Client: A leucine on a helix marks this site on D-ribose pyranase from Proteus mirabilis.

The target sequence: MKKGVLLNSSISSVIARLGHTDKITIADAGLPIPSSVERIDLALTQGIPDFMSVLQTITHEMQVEAVMLAIEIKNINPLLFSEITRYLHLLEQQQKKPIEIIYVTHEEFKTQLPDNKAVIRTGECSPYANIVLFSGVTF

The starting nanobody: QLQLVESGGGLVQAGGSLRLSCTASGSAKRMGWFRQGPGKEREFVAVINVGTGSTYYVDSVKGRFTISRDNAKNTLYLQMNSLKSEDTAVYYCAALALYGGEWHNYWGKGTRVTVSS

A model of the two together, with the target as the first chain:
């Protein structure tokens, strides 16, 4: 079996194929996912898996140079927003490279979804719990 | 609807300690503290994810403040040690909780902390 923390075969395949600036989205349970983009549906039930567990597991395997968040998360879901931003600070330290945070409206967030290599749906039911991860390089 | 009641604020000398409490009327998935200093925007202080137990702090308080929770009492704590004048603010409890099938963020009314030099 795989020795690392990421066991999911579909996610592992996507990450292994990412080129510089390719992107993937980790989504809450309610995000509309276009039929044109690969849907990796992890949601079992409300809250399972939670957003932060999926984010942390994926970013263990993926180099990240930038992320995108909907600006609405700041006021509507400030606790999750704070978890995400503090985690990104830790991730920057582990990677030894900065991570840019790009804010867009939730509508702009949805319009870019077809350009993602995959959208990973979590069981997270809290509002605006979506992040786009932009692939960086390790060199 | 979730109700949050803060307590423990007050006047304290620099270098001193205070413990803030926030009692919730029900369960929450995430709970945390924000603060608003004079002439400043509200800023994040600390959060605890009730499900995972993970905690995160703003850099300016790391090592001095400790967030904790008593699950039996639905009570959130913020132990504030080595207080500085820049810690002067109204401290707000926040919680993410389910109501009517939807997740909502709730705020307390705040408790004032004044750190005198």
């Amino acid at each position: 079996m795989k020795k690392g923390v990421l066991l999911n075969s579909s996610i592992s395949s996507v990450i292994a194929r990412l080129g510089h600036t390719d992107k993937i989205t980790i989504a809450d349970a309610g995000l509309p996912i276009p039929s044109s983009v690969e849907r990796i549906d992890l949601a079992l039930t409300q809250g399972i898996p939670d957003f932060m567990s999926v984010l942390q597991t994926i970013t263990h395997e993926m180099q990240v140079e930038a992320v995108m968040l909907a600006i609405e998360i700041k006021n509507i879901n400030p606790l999750l927003f704070s978890e995400i931003t503090r985690y990104l600070h830790l991730l920057e330290q582990q990677q030894k490279k900065p991570i840019e945070i790009i804010y867009v409206t939730h509508e702009e967030f949805k319009t870019q979804l077809p350009d993602n290599k995959a959208v990973i749906r979590t069981g997270e039911c809290s509002p605006y719990a979506n992040i786009v991860l932009f692939s960086g390089v390790t060199f | 609807q979730l109700q949050l009641v803060e307590s423990g604020g007050g006047l304290v000398q620099a270098g001193g300690s205070l413990r803030l409490s926030c009692t919730a009327s029900g369960s929450a998935k995430r709970m945390g503290w924000f603060r608003q200093g004079p002439g400043k925007e509200r800023e994040f202080v600390a959060v605890i994810n009730v499900g995972t137990g993970s905690t995160y702090y703003v850099d300016s308080v790391k090592g001095r403040f400790t967030i904790s929770r008593d699950n039996a009492k639905n009570t959130l704590y913020l132990q504030m040690n080595s207080l500085k004048s820049e810690d002067t603010a109204v401290y707000y409890c926040a919680a993410l909780a389910l109501y009517g099938g939807e997740w909502h963020n709730y705020w307390g009314k705040g408790t004032r902390v004044t750190v005198s030099s």

How do they meet?

Consultant: That leucine, Leu79, lies against the binder's Arg30, Phe34, Val47 and Ala94. Arg30 also forms salt bridges with target Glu83 and Glu124. Numbering is sequential along each chain, without an antibody scheme. All structures and outcomes here are computed rather than measured.

Client: The starting binder is our template. What about asparagine in place of Lys29, valine in place of Met31, tyrosine in place of Asn49 and phenylalanine in place of Asn105?

Consultant: This candidate is far less likely to bind, by the model. The first three residues originally graze the target, while Asn105 rests on its Pro78. No reliable pose remains, and no single mutation can be blamed.

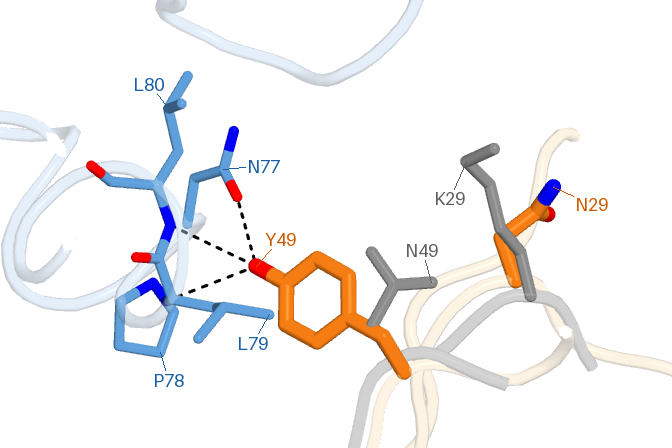
Tyrosine in place of Asn49 and asparagine in place of Lys29, old binder overlaid on the new pose: old side chains gray, new orange, target Asn77 to Leu80 blue. The close-ups each come from a single predicted structure, whose polar contacts are dashed; a bond that most other predictions lack is treated as absent in the text.

Client: And glutamate in place of Asn105 alone?

Consultant: The modelled interaction gets much weaker, with no dependable pose. A negative charge at this CDR3 position may be poorly tolerated beside the target's nonpolar Pro78.

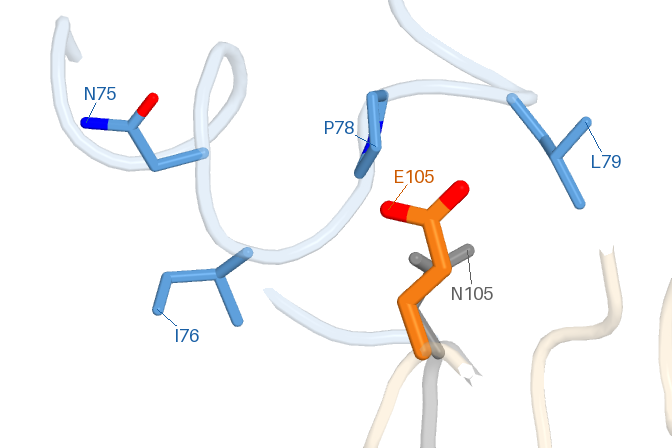
Glutamate in place of Asn105, with target Asn75, Ile76 and Pro78.

Client: How about tyrosine in place of Lys29, phenylalanine in place of Leu96, aspartate in place of Trp103 and tyrosine in place of His104?

Consultant: They are predicted to destabilize the complex severely, leaving its arrangement uncertain. In the template, Trp103 covers the target's Cys125 to Pro127 loop, and Leu96 meets its Ser126. A small, charged aspartate may cover that surface poorly, though its effect isn't isolated.

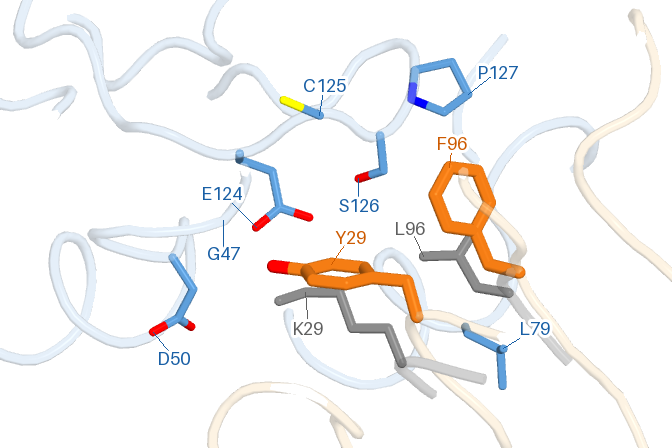
Phenylalanine in place of Leu96 and tyrosine in place of Lys29, with target Glu124 to Pro127.

Client: Suppose we put tyrosine in place of Lys29, Arg30 and Gly51, and serine in place of Thr52?

Consultant: The modelled interaction gets stronger, and this becomes the template. In CDR1, Lys29 only brushes target Glu124, whereas Tyr29 lies along Glu124 to Ser126 and hydrogen-bonds to the Cys125 backbone. Tyr30 gives up the salt bridges but keeps target Leu79 and Leu80, reaches Ser126 and hydrogen-bonds to Glu124. In CDR2, Tyr51 gains a hydrogen bond to target Gln46, and Ser52 settles against Asp50. Tyrosine's ring and hydroxyl plausibly suit this mixed nonpolar and polar surface, but the mutations share the credit.

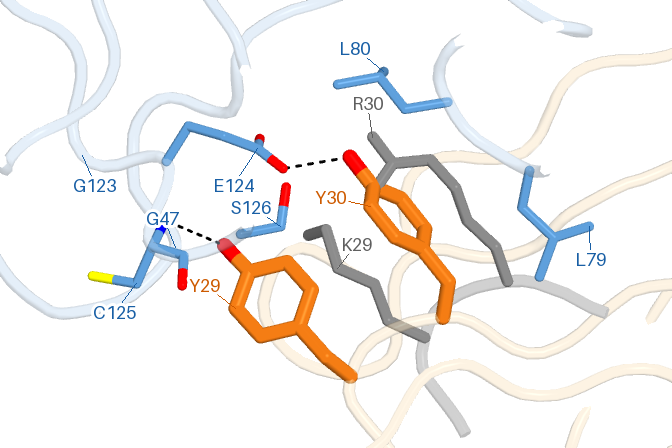
Tyrosine in place of Arg30 and Lys29, with target Leu79, Leu80 and Glu124 to Ser126.

Client: What does leucine in place of Tyr56 do?

Consultant: It is far inferior by the score. Both side chains touch the target's helical Glu83, and binder Asp59 even regains a salt bridge with target Arg86, so the contacts don't explain the drop.

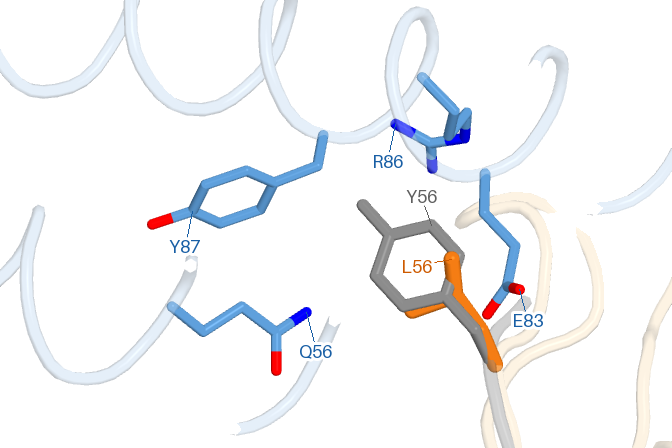
Leucine in place of Tyr56, with target Glu83 and Arg86.

Client: And tyrosine in place of Ser54?

Consultant: That is predicted to be harmful. Serine hydrogen-bonds to target Asp50; the ring instead touches Asp50, Met52 and Glu83 and bonds to Gln56. Binder Tyr51 also loses its hydrogen bond. Despite the added contacts, a small polar residue seems to fit better.

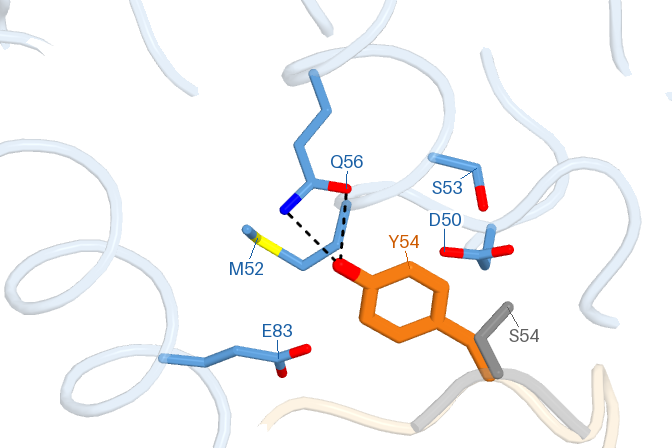
Tyrosine in place of Ser54, with target Asp50, Met52 and Gln56.

Client: What if lysine returns in place of Tyr29?

Consultant: Binding becomes much less likely, by the model. The ring's packing and backbone hydrogen bond at target Cys125 give way to an unreliable pose. This isolates Tyr29 as important to the template.

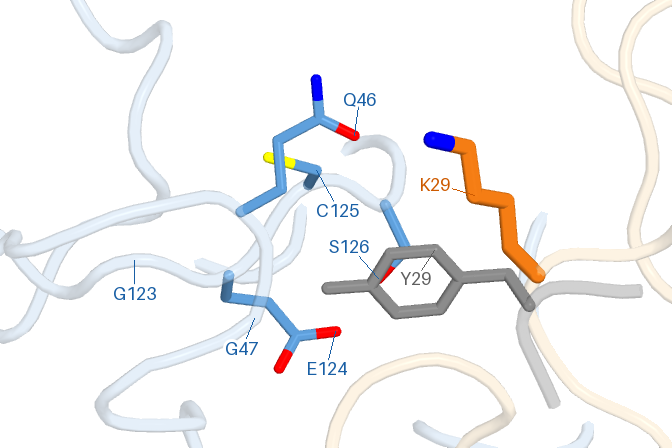
Lysine in place of Tyr29, with target Glu124 to Ser126.

Client: How does methionine in place of Asn105 fare?

Consultant: The modelled interaction weakens. Methionine keeps target Pro78 and adds Leu79, but loses hydrogen bonds to the backbone of Asn75 and Ile76. Taken with glutamate, this suggests that a short, neutral polar side chain fits better here.

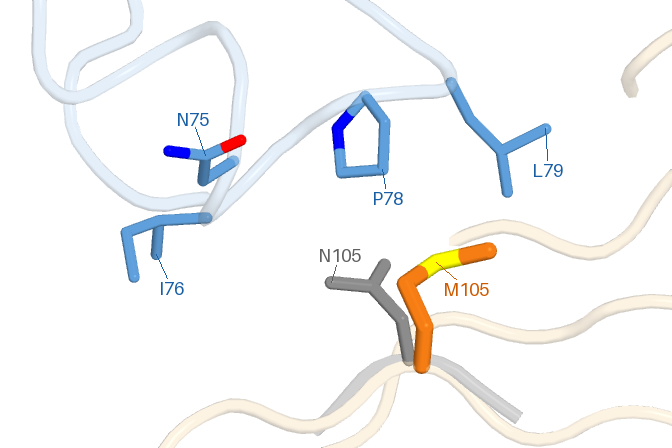
Methionine in place of Asn105, with target Asn75, Ile76, Pro78 and Leu79.

Client: Tryptophan in place of Leu96?

Consultant: It is predicted to be harmless, without gain, so the template stays. Leucine skims several target residues, while tryptophan presses on Ile76 and Pro127. The pose also changes, which complicates the comparison.

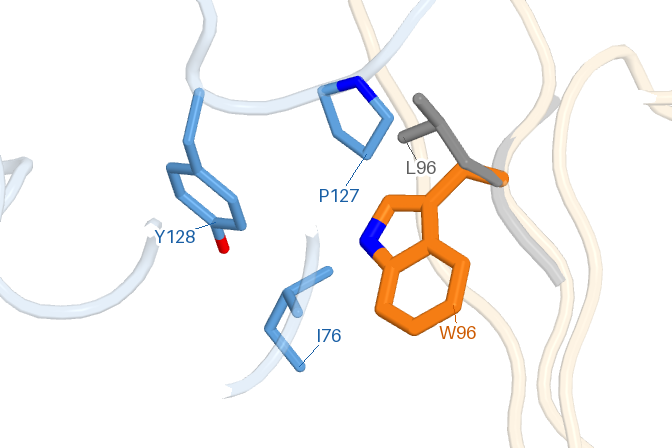
Tryptophan in place of Leu96, old binder overlaid on the new pose, with target Ile76 and Pro127.

Client: What about serine in place of Trp103?

Consultant: This candidate is inferior by the score. Serine retains target Pro127 but loses Ser126, and the binder's Tyr51 and Ser54 lose hydrogen bonds, although others form. The large ring may help seat the binder.

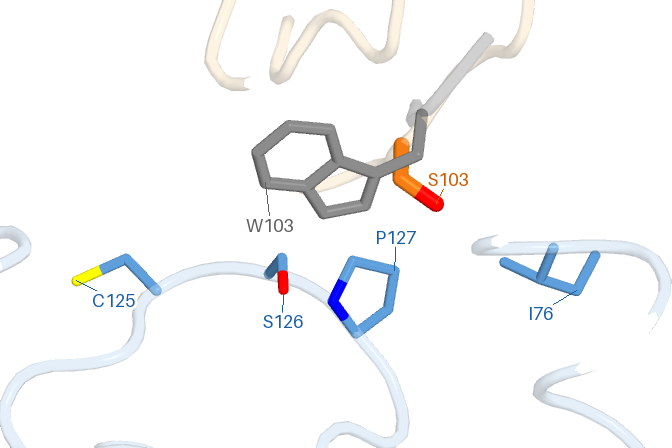
Serine in place of Trp103, with target Ser126 and Pro127.

Client: Consider arginine in place of Tyr30, threonine in place of Ser52, aspartate in place of Gly101 and tyrosine in place of Trp103.

Consultant: Together they are predicted to destabilize the complex. Arg30 recovers its salt bridges, but Thr52 hardly reaches target Asp50, Tyr103 shifts from Pro127 toward Cys125, and position 101 still makes no lasting contact. Binder Tyr29 loses its hold on target Glu124 and Cys125, which may outweigh the restored charge pairs.

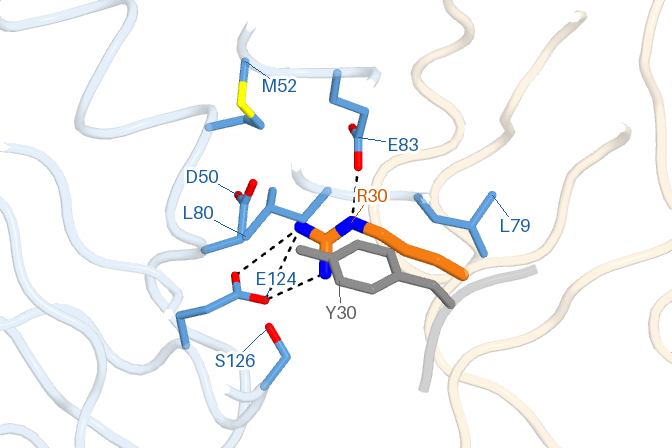
Arginine in place of Tyr30, with target Leu79, Glu83 and Glu124.

Client: And arginine in place of Leu98?

Consultant: The mutation is predicted to be helpful and joins the template. Neither residue at this CDR3 position steadily touches the target. Elsewhere, binder Asp59 pairs with target Arg86, while Tyr51 loses its hydrogen bond, leaving the cause unclear.

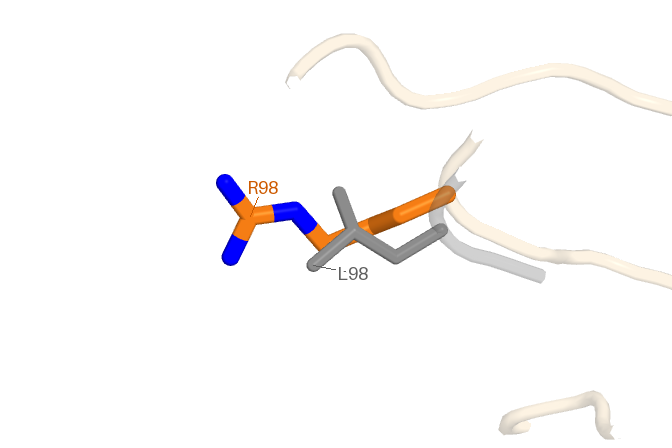
Arginine in place of Leu98, with no target residue close enough to draw.

Client: What happens with arginine in place of Gly32, tyrosine in place of Ser52, leucine in place of Ala94 and valine in place of Asn105?

Consultant: The modelled interaction gets far weaker, and no trustworthy pose emerges. In the template, Gly32 grazes target Leu79 and Ala94 rests on it, while Ser52 meets target Asp50 and Asn105 holds the target's Asn75, Ile76 and Pro78. Larger side chains may crowd Leu79, but any of the four mutations could be responsible.

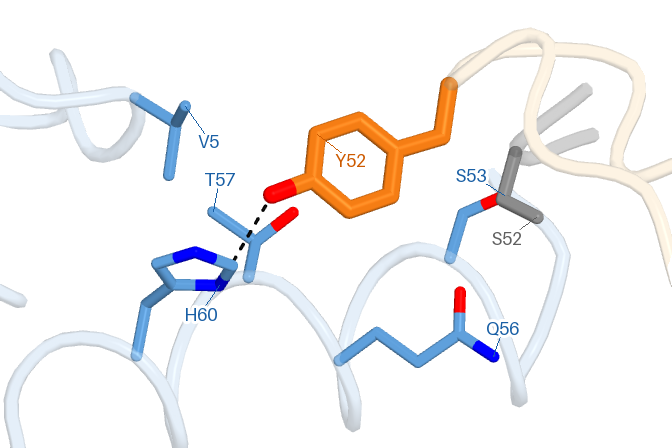
Tyrosine in place of Ser52, old binder overlaid on the new pose, with target Ser53, Gln56, Thr57 and His60.

Client: Valine in place of Tyr99?

Consultant: The modelled interaction is about unchanged, so Tyr99 stays. Neither side chain holds the target. Binder Tyr56 trades target Asp50 and Met52 for Arg86 and Tyr87, without evident benefit.

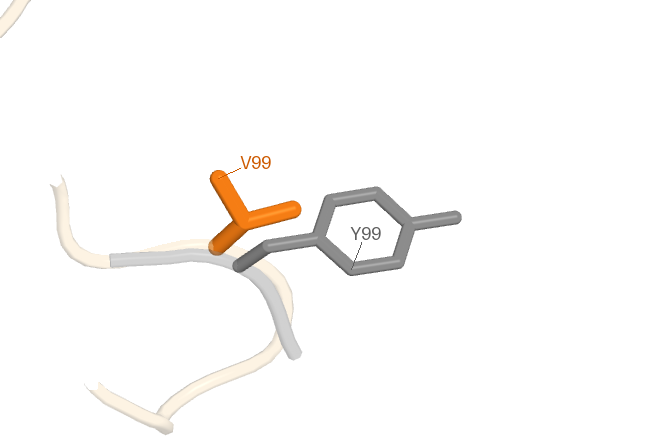
Valine in place of Tyr99, with no target residue near enough to show.

Client: How about threonine in place of Ala28?

Consultant: This candidate is superior by the score and becomes the template. Neither residue makes lasting contact with the target. Binder Trp103 lets go of target Ser126, and binder Asn105 loses its hydrogen bonds to the target's backbone, so the contacts don't account for the gain.

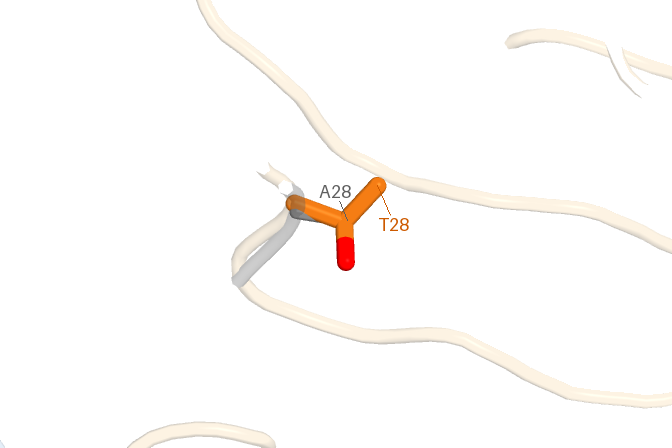
Threonine in place of Ala28, with no target residue close enough to draw.

Client: And alanine in place of Thr28, tyrosine in place of Arg98, glycine in place of Tyr99 and tyrosine in place of His104?

Consultant: The combination is predicted to be very harmful, so the template stays. None of these positions steadily touches the target before or after, and binder Trp103 and Asn105 even gain contacts. The contacts offer no explanation, though the candidate undoes two mutations that were each predicted to help.

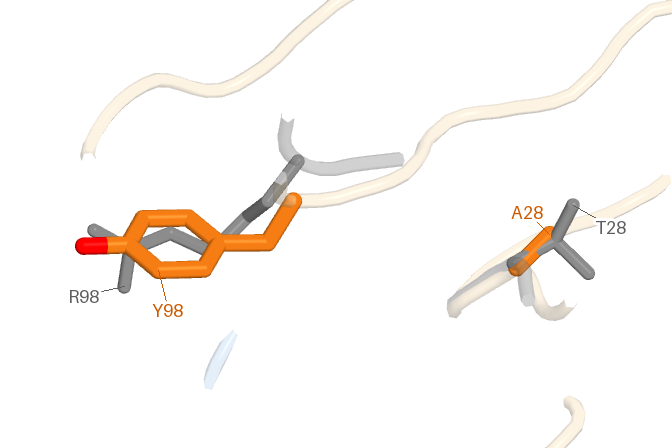
Alanine in place of Thr28 and tyrosine in place of Arg98, with no target residue near enough to show.

Client: Which design is best overall?

Consultant: The template carrying Thr28, Tyr29, Tyr30, Tyr51, Ser52 and Arg98. It is far superior to the start by the score, and its interface is confidently predicted.

Its sequence: QLQLVESGGGLVQAGGSLRLSCTASGSTYYMGWFRQGPGKEREFVAVINVYSGSTYYVDSVKGRFTISRDNAKNTLYLQMNSLKSEDTAVYYCAALARYGGEWHNYWGKGTRVTVSS

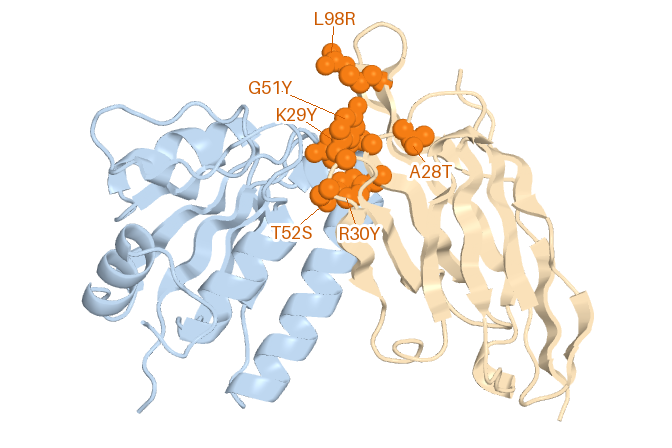
The whole final complex, target pale blue and binder pale orange, with side chains that differ from the start as orange spheres.

Client: So what does this target want from a binder?

Consultant: The predictions favor aromatic rings against the target's Glu124 to Pro127 loop: Tyr29, with its hydrogen bond to the backbone, and Trp103. Binder Tyr30 links that loop to target Leu79 and Leu80, though its effect is never isolated. Near target Asp50, they favor small hydroxyl side chains at binder positions 52 and 54, with tyrosine at 56. Beside target Pro78, they prefer asparagine at 105. Binder Thr28 and Arg98 help without steady contact.

They argue against lysine at 29, a bulky ring at 54, leucine at 56, a small residue at 103, and glutamate or methionine at 105. More tentatively, they favor keeping binder positions 32 and 94 small, leaving room for the target's Leu79.